# Editing a nanobody against a HicA family toxin

The starting design was a 120-residue nanobody modelled against a type II toxin-antitoxin HicA family toxin from Anaerolineae, possibly a single domain of that protein. All structures and binding effects here, however plausible, were computed rather than measured.

Target: MPKLRRLNGLDLVRIFEQFGFVVIRIRGSHHVLRRSSKVLHADGTVHEETQTVNIPVHGAKPLGSGLLKRIYRESSLYLSEDDLRTHFYSD

Starting nanobody: QVQLQESGGGLVQAGGSLRLSCAASGSTFSIKLMGWYRQAPGKEREFVAGILRNGAAAYADSVKGRFTISRDNDTVYLQMNSLKPEDTAVYYCAALRTRSFTAPGPSAYWGQGTQVTVSS

Co-folded model of the target and the binder:
Amino acid sequence: MPKLRRLNGLDLVRIFEQFGFVVIRIRGSHHVLRRSSKVLHADGTVHEETQTVNIPVHGAKPLGSGLLKRIYRESSLYLSEDDLRTHFYSD
Amino acid sequence: QVQLQESGGGLVQAGGSLRLSCAASGSTFSIKLMGWYRQAPGKEREFVAGILRNGAAAYADSVKGRFTISRDNDTVYLQMNSLKPEDTAVYYCAALRTRSFTAPGPSAYWGQGTQVTVSS
Repeated sequence: MPKLRRLNGLDLVRIFEQFGFVVIRIRGSHHVLRRSSKVLHADGTVHEETQTVNIPVHGAKPLGSGLLKRIYRESSLYLSEDDLRTHFYSD
Repeated sequence: QVQLQESGGGLVQAGGSLRLSCAASGSTFSIKLMGWYRQAPGKEREFVAGILRNGAAAYADSVKGRFTISRDNDTVYLQMNSLKPEDTAVYYCAALRTRSFTAPGPSAYWGQGTQVTVSS
């Protein structure tokens, strides 16, 4: 069964940067990352959409599994889950 | 996985036309958008045109009215009319597992690229 990786906040920042996110703000221990993209809809309209993720960074301390899974689930709404999964889960 | 085979590039005079083709093979069921990006020397890769399975299409402003994207199953075509020297670039076919097209990221499959050169 695939196992959830033990990722710290900086690991997550590096992962989201690969998906085009940029750190726009650091607030205390939290890094705020943002990505803007254009999305083509089935009716032929194009919408500019902004996604924001907030990642707590506490040195090398891994994120709790609940928070890590929540970030994964929420991000899969707008990122390819197949690609995202390889960063969050090991074989 | 998905493999993309591009064809149709070449040298053309300004004002001329070219038609690019891209055939996708493999596990294509997860592909939501197919399209074309281009990269000129010293510039970043930019979106040109994209199309969904239902035929809905988007175009970069710089090519609107001149380029037409079309799709026949897992093969997409780019008809490029009224070509200008600034259209000179390597054109890459892309297949995306998302409808988000300006920053496709690691979720995209890419062709090897085909050179389009427009002489004045």

Numbering runs sequentially along each chain, without an antibody scheme. The nanobody's CDR3 lay along a target strand, where R99 and F101 paired their backbones with target L40 and K38. Binder L33 in CDR1, with L52 and A58 in CDR2, also gathered around L40. Nearby, binder P106 rested on the target's helical F19, and R97 formed salt bridges with target D82 and D83.

Each round edited the reference, meaning the best design so far. All edited residues belong to the binder.

## Round 1

G50M enlarged a CDR2 glycine that grazed target L40, and S100I replaced a serine hydrogen-bonded to target S37. The predicted effect was negative. No reliable binding pose emerged, perhaps because methionine crowded the space beside L40.

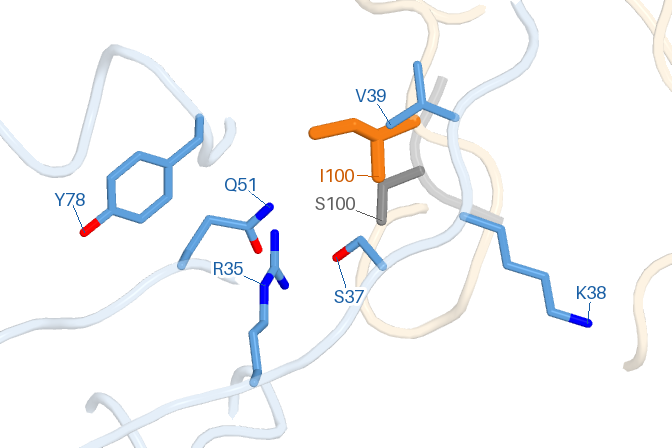
S100I beside target S37, K38 and V39, with the old side chain gray, the new one orange and target residues blue. The close-ups each come from a single predicted structure, whose polar contacts are dashed; the text goes by what most predictions agree on, which may be fewer bonds.

## Round 2

S100I again removed the hydroxyl bonded to target S37, while S107P replaced a serine whose backbone bonded to target D83. Predicted binding was essentially unchanged, so the reference stayed.

I100 brushed the strand, P107 lay against target Y78 and L79, and binder P104 engaged target F19 and R35. These gains may have balanced the losses, which included R97's bridge to D83 and P106's contact with F19.

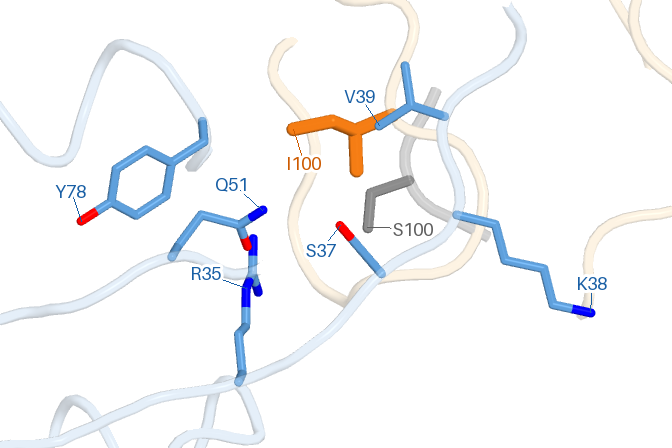
S100I near target S37, Q51 and Y78.

## Round 3

S100I was combined with F101L and A103S. F101 had nestled among target K38, V39, L40 and V46, while A103 skimmed R35. This variant was expected to be a weaker binder, and its position on the target was uncertain. Since isoleucine had been accommodated in round 2, the loss of the broad aromatic ring was a plausible cause.

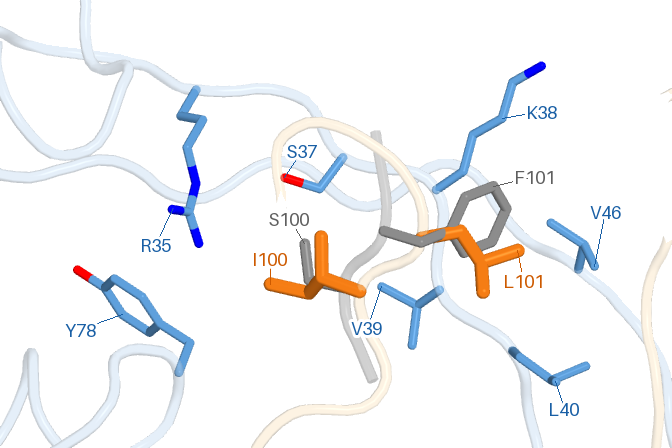
F101L and S100I along target S37 to L40, with V46.

## Round 4

N54Q lengthened the CDR2 side chain bonded to the backbone of target A42, and P106D replaced the proline on target F19. The pair had a negative predicted effect, leaving no dependable pose. Glutamine may have overreached its partner, or aspartate may have been unwelcome near F19 and the acidic D83.

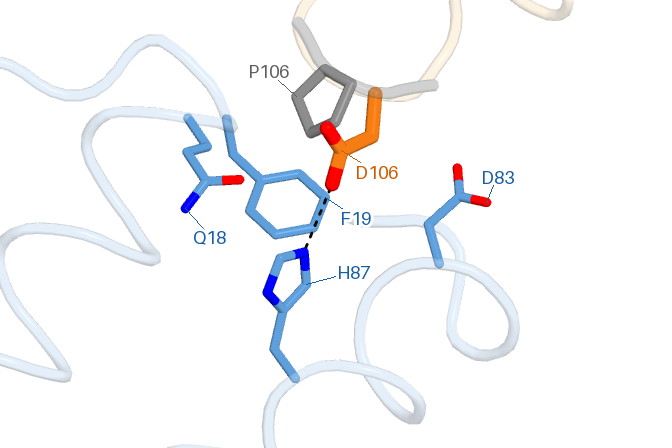
P106D near target Q18, F19 and D83.

## Round 5

L33W enlarged a residue touching target L40, R97H replaced the arginine paired with target D82 and D83, and G105S added a side chain near target Q18. A weaker binder was predicted. The complex could not be modelled confidently, so crowding by tryptophan and loss of arginine's charge remained only possible explanations.

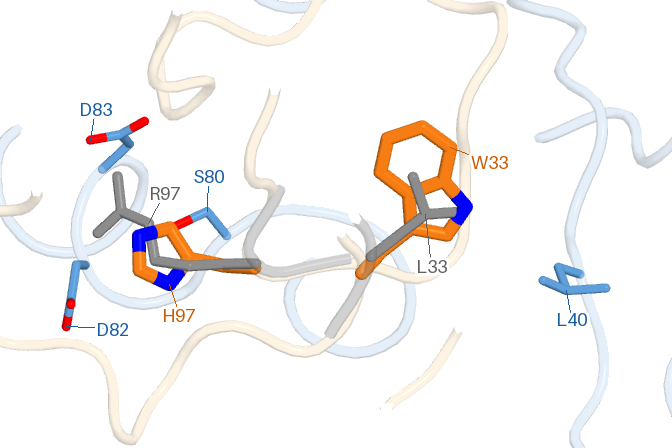
R97H and L33W with target L40, D82 and D83.

## Round 6

F101Q exchanged the ring lying across the target strand for an amide, and T102S trimmed a threonine that touched target K38 and bonded to its backbone. The predicted effect was strongly negative, with no trustworthy pose. Serine kept a hydroxyl, making the lost hydrophobic surface at 101 the likelier problem.

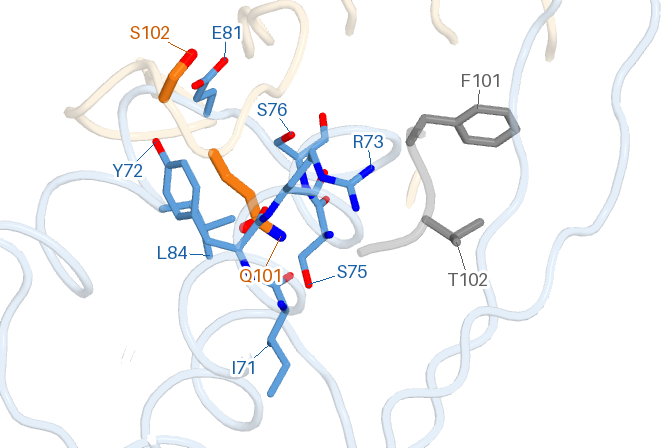
F101Q and T102S, with the variant laid onto the earlier pose and target residues including Y72, R73 and S76 drawn.

## Round 7

L33F and F101K changed two side chains that met target L40. The result was expected to be a much weaker binder, and it lacked a convincing placement. Lysine would have brought positive charge to a largely nonpolar patch beside target K38, although the bulkier F33 could also have contributed.

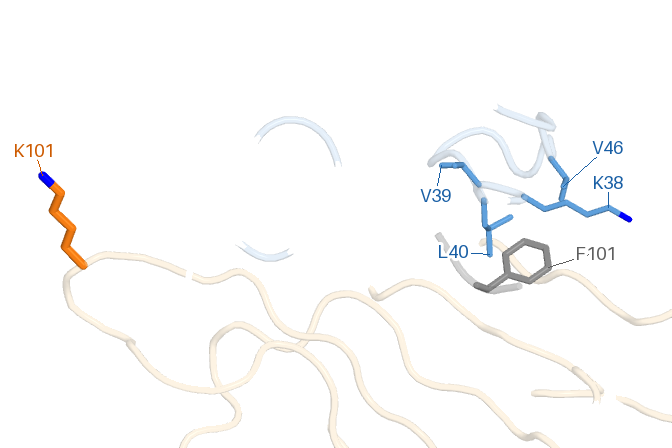
F101K against target K38, V39, L40 and V46, with the variant laid onto the earlier pose.

## Round 8

L52F altered a leucine resting on target L40, and T102Y replaced the threonine bonded to the backbone of target K38. Together they had a large negative predicted effect. No clear pose was found, possibly because rings were too bulky for these close contacts.

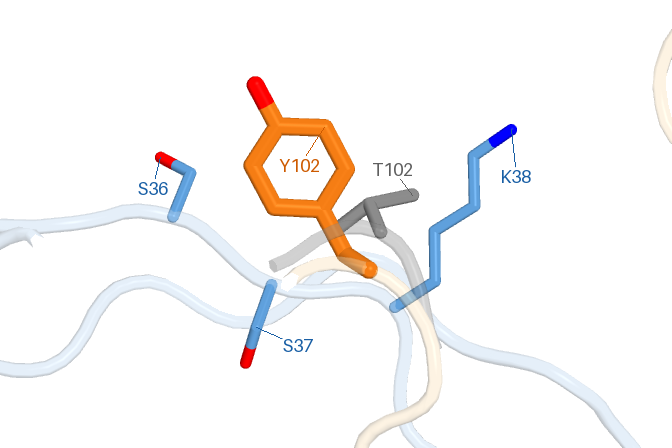
T102Y beside target S36, S37 and K38.

## Round 9

S100I, P106L and S107P replaced the residues contacting target S37, F19 and D83, respectively. The predicted effect was positive, and this design became the reference.

As in round 2, P107 settled on target Y78 and L79, binder P104 met F19 and hydrogen-bonded through its backbone to R35, and R97 lost its bridge to D83. Binder G105 now also formed a backbone hydrogen bond with target S80. P106L was the only difference from round 2, yet leucine merely grazed S80. Removing proline's constraint may therefore have let the loop sit better.

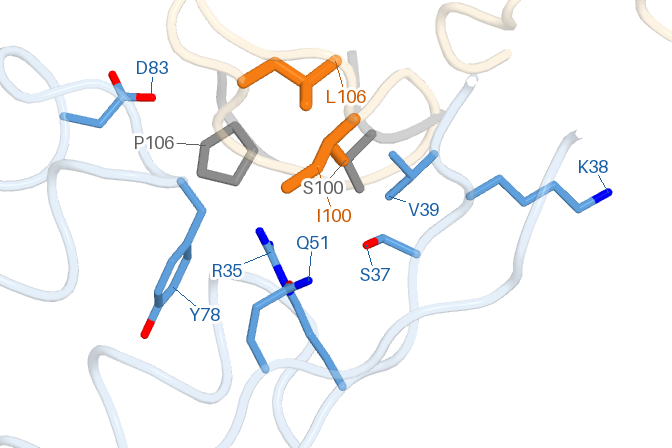
S100I and P106L with target R35, S37, Y78 and D83.

## Round 10

P104S replaced the proline engaging target F19 and R35, while L106F enlarged the leucine near target S80. The variant was expected to bind more weakly.

F106 reached F19 and binder R97 bridged to target D82 and D83, but S104 made no lasting contact. Binder F101 also lost its packing on target V39, L40 and V46, suggesting that salt bridges could not compensate for a loosened grip on the strand.

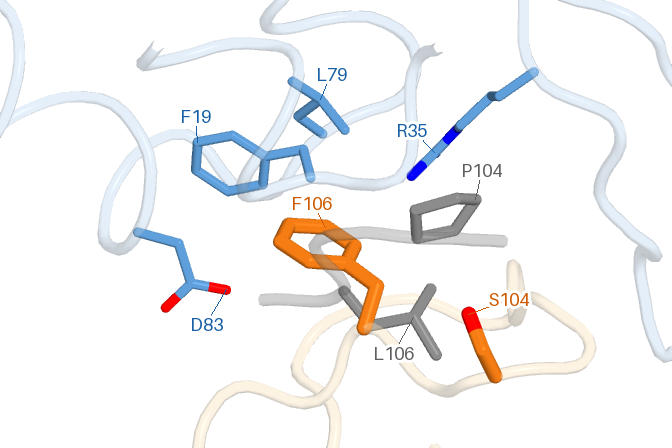
L106F and P104S near target F19 and R35, with the old binder laid onto the new pose.

## Round 11

G50F added a ring near target L40, and P104L replaced the proline on target F19. R99L removed an arginine that touched target V39 and bonded to L40 and H41. A much weaker binder was predicted, with no credible pose. Crowding at 50 would fit round 1, but any of the three edits could have been responsible.

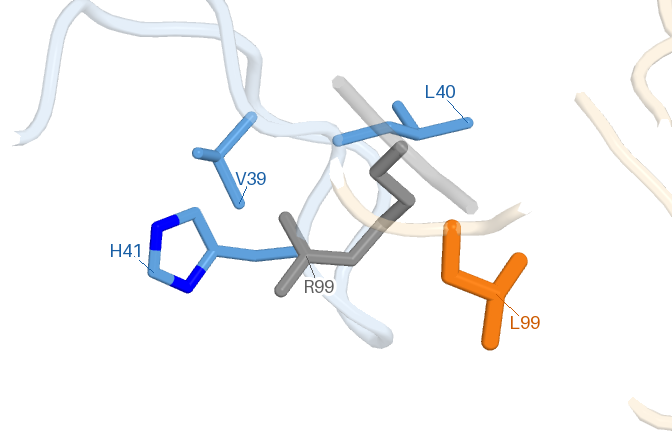
R99L beside target V39, L40 and H41.

## Round 12

L52Y and P104V changed the leucine on target L40 and the proline on target F19. Their predicted effect was sharply negative, and the binding arrangement was unresolved. Tyrosine may have been too large, and valine, though nonpolar, could not hold the backbone as proline did.

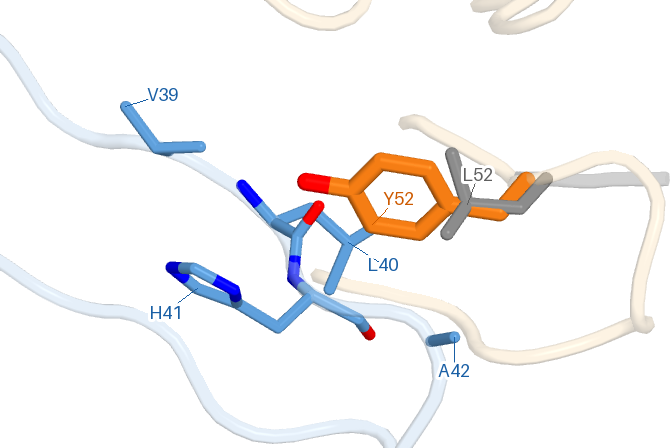
L52Y near target L40 and A42, with the variant laid onto the earlier pose.

## Round 13

N54V removed the amide bonded to the backbone of target A42, and L106F replaced the leucine skimming target S80. This design was expected to be a far weaker binder.

V54 and binder A56 both pressed against A42, while F106 still only brushed S80. Losing the hydrogen bond may have mattered, but these modest changes did not explain so large a decline.

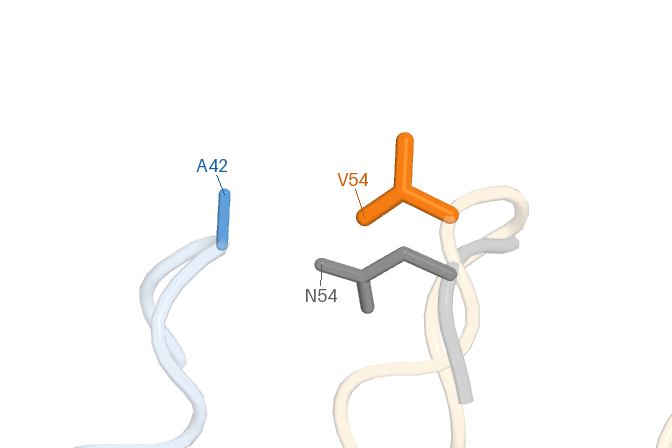
N54V beside target A42.

## Round 14

A56G trimmed a CDR2 residue lightly touching target L40, H41, A42 and G44. G105N replaced the glycine whose backbone bonded to target S80. The predicted effect was negative.

G56 lost touch with H41 and A42, whereas N105 kept the S80 bond, packed against target F19 and D83, and hydrogen-bonded to D83. The contacts did not account for the result, although either edit could have disturbed a loop's preferred shape.

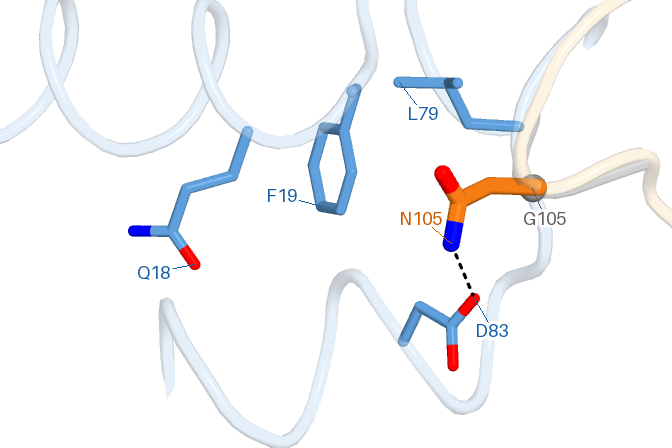
G105N among target Q18, F19, L79 and D83.

## Round 15

R99L, I100K and F101H rewrote the stretch running along target S37 to H41, including the residues whose backbones paired with the strand. Expected binding was much weaker, and no pose could be trusted. The more polar histidine may have served L40 and V46 poorly, while lysine added charge near target R35 and K38.

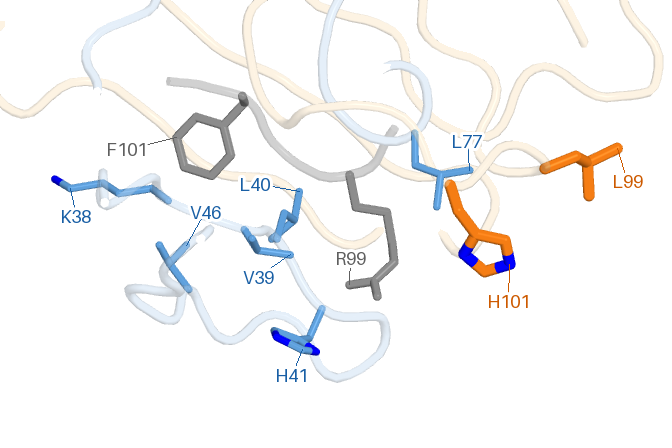
F101H and R99L along target K38 to H41, with the variant laid onto the earlier pose.

## Round 16

L33M changed a leucine on target L40, and T102D replaced the threonine bonded to the backbone of target K38. The variant was expected to be a stronger binder and was carried forward as the reference.

Both new residues preserved the old contacts. Flexible methionine may have fitted L40 better, or aspartate may have complemented the positive K38, though no salt bridge appeared. Their contributions could not be separated.

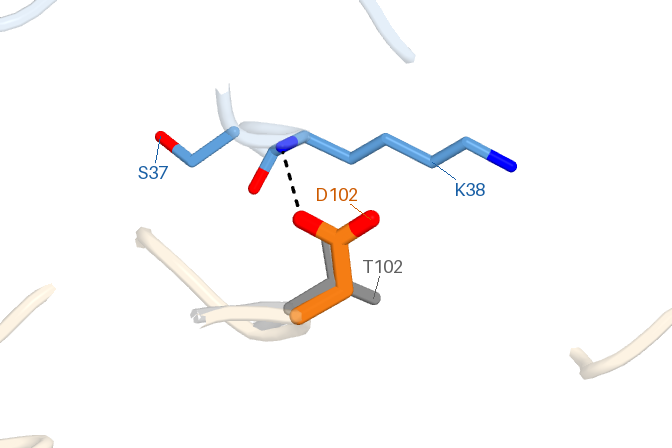
T102D beside target S37 and K38.

## Round 17

R99Y replaced the arginine contacting target V39, L40 and H41, and A103S added a hydroxyl where alanine skimmed target R35 and S37. With a positive predicted effect, this pair entered the reference.

Y99 kept only the backbone pairing with L40. S103 hydrogen-bonded to S37, and binder I100 now packed against that serine too. A closer fit around S37 may have outweighed the lost arginine contacts.

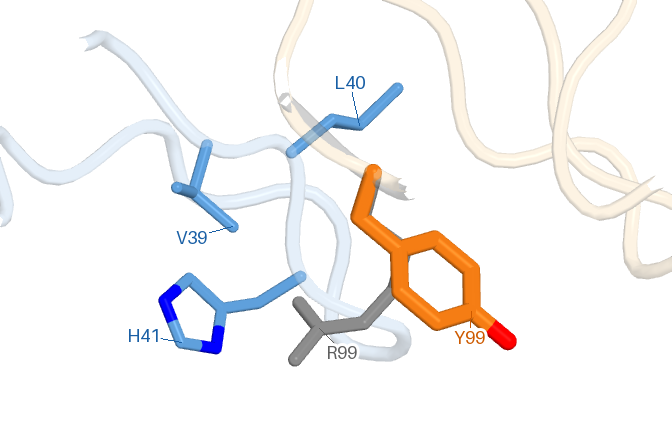
R99Y beside target V39, L40 and H41.

## Round 18

Y99R and D102T restored the original residues opposite target L40 and K38, while I100D replaced the isoleucine against target S37. The predicted effect was heavily negative.

R99 regained contact with target V39, and T102 kept its bond to K38. D100 hydrogen-bonded to S37, but binder S103 no longer did. Aspartate may have displaced S103 and been costly to bury, although the reversals could also have undone earlier gains.

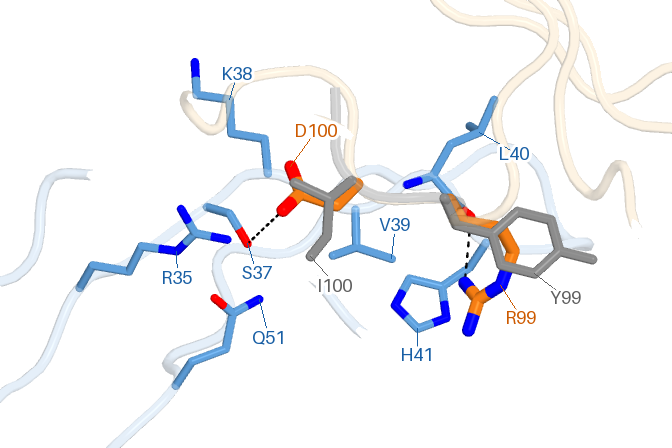
I100D and Y99R along target S37 to H41.

## Round 19

L52S shortened a leucine on target L40, I100P replaced the isoleucine on target S37, and F101M removed the ring spanning the strand and target V46. A far weaker binder was expected, with no well-defined pose. Reduced cover of L40 and distortion of the paired backbone by proline were both plausible causes.

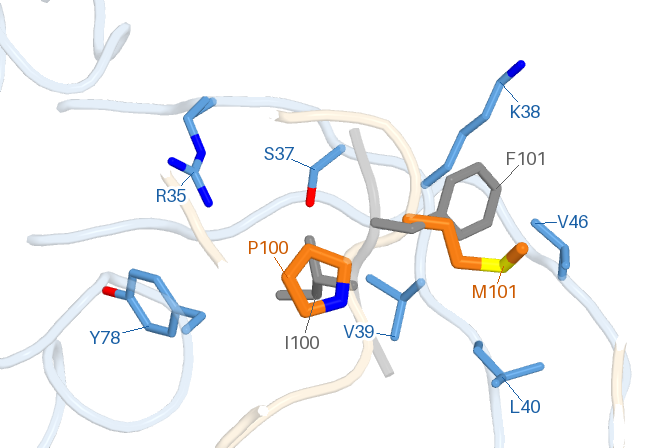
F101M and I100P along target S37 to L40, with V46.

## What the target wants

The best design came from round 17 and carried L33M, R99Y, S100I, T102D, A103S, P106L and S107P. Its interface was modelled with confidence, and it was expected to be a much stronger binder than the starting nanobody.

Final nanobody: QVQLQESGGGLVQAGGSLRLSCAASGSTFSIKMMGWYRQAPGKEREFVAGILRNGAAAYADSVKGRFTISRDNDTVYLQMNSLKPEDTAVYYCAALRTYIFDSPGLPAYWGQGTQVTVSS

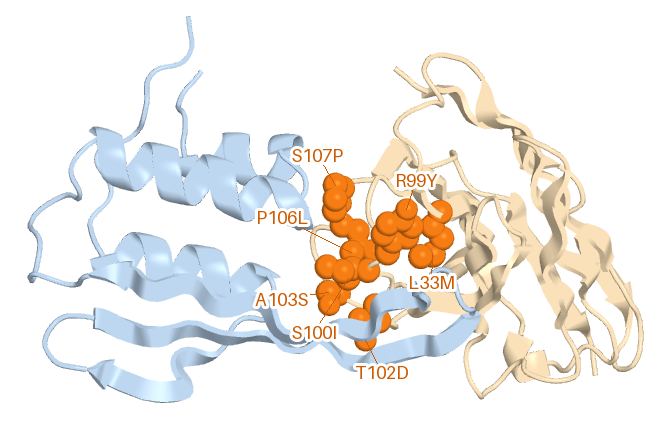
The final complex, with the target pale blue, the binder pale orange and side chains differing from the start as orange spheres.

The predictions favored a CDR3 that paired its backbone with target K38 and L40 through binder positions 101 and 99. Phenylalanine suited 101, covering the strand and V46, while 99 accepted arginine or tyrosine. Target L40 was best surrounded by nonpolar, nonaromatic side chains at binder 33, 52 and 58, and N54 supplied a hydrogen bond to target A42. Around target S37 and K38, the preferred combination was nonpolar I100, acidic D102 and a small hydroxyl at 103.

Farther along the loop, the models favored P104 on target F19, G105 bonded to S80, and P107 on Y78 and L79, with leucine at 106. The salt bridges from binder R97 appeared dispensable.

The predictions argued against replacing F101, P104, L52 or N54, enlarging G50 or G105, placing rings at 33, 102 or 106, and putting charge at 100. Those edits always came with others, so each warning remained an inference. Extra contacts alone did not ensure stronger predicted binding, particularly when packing around L40 was lost.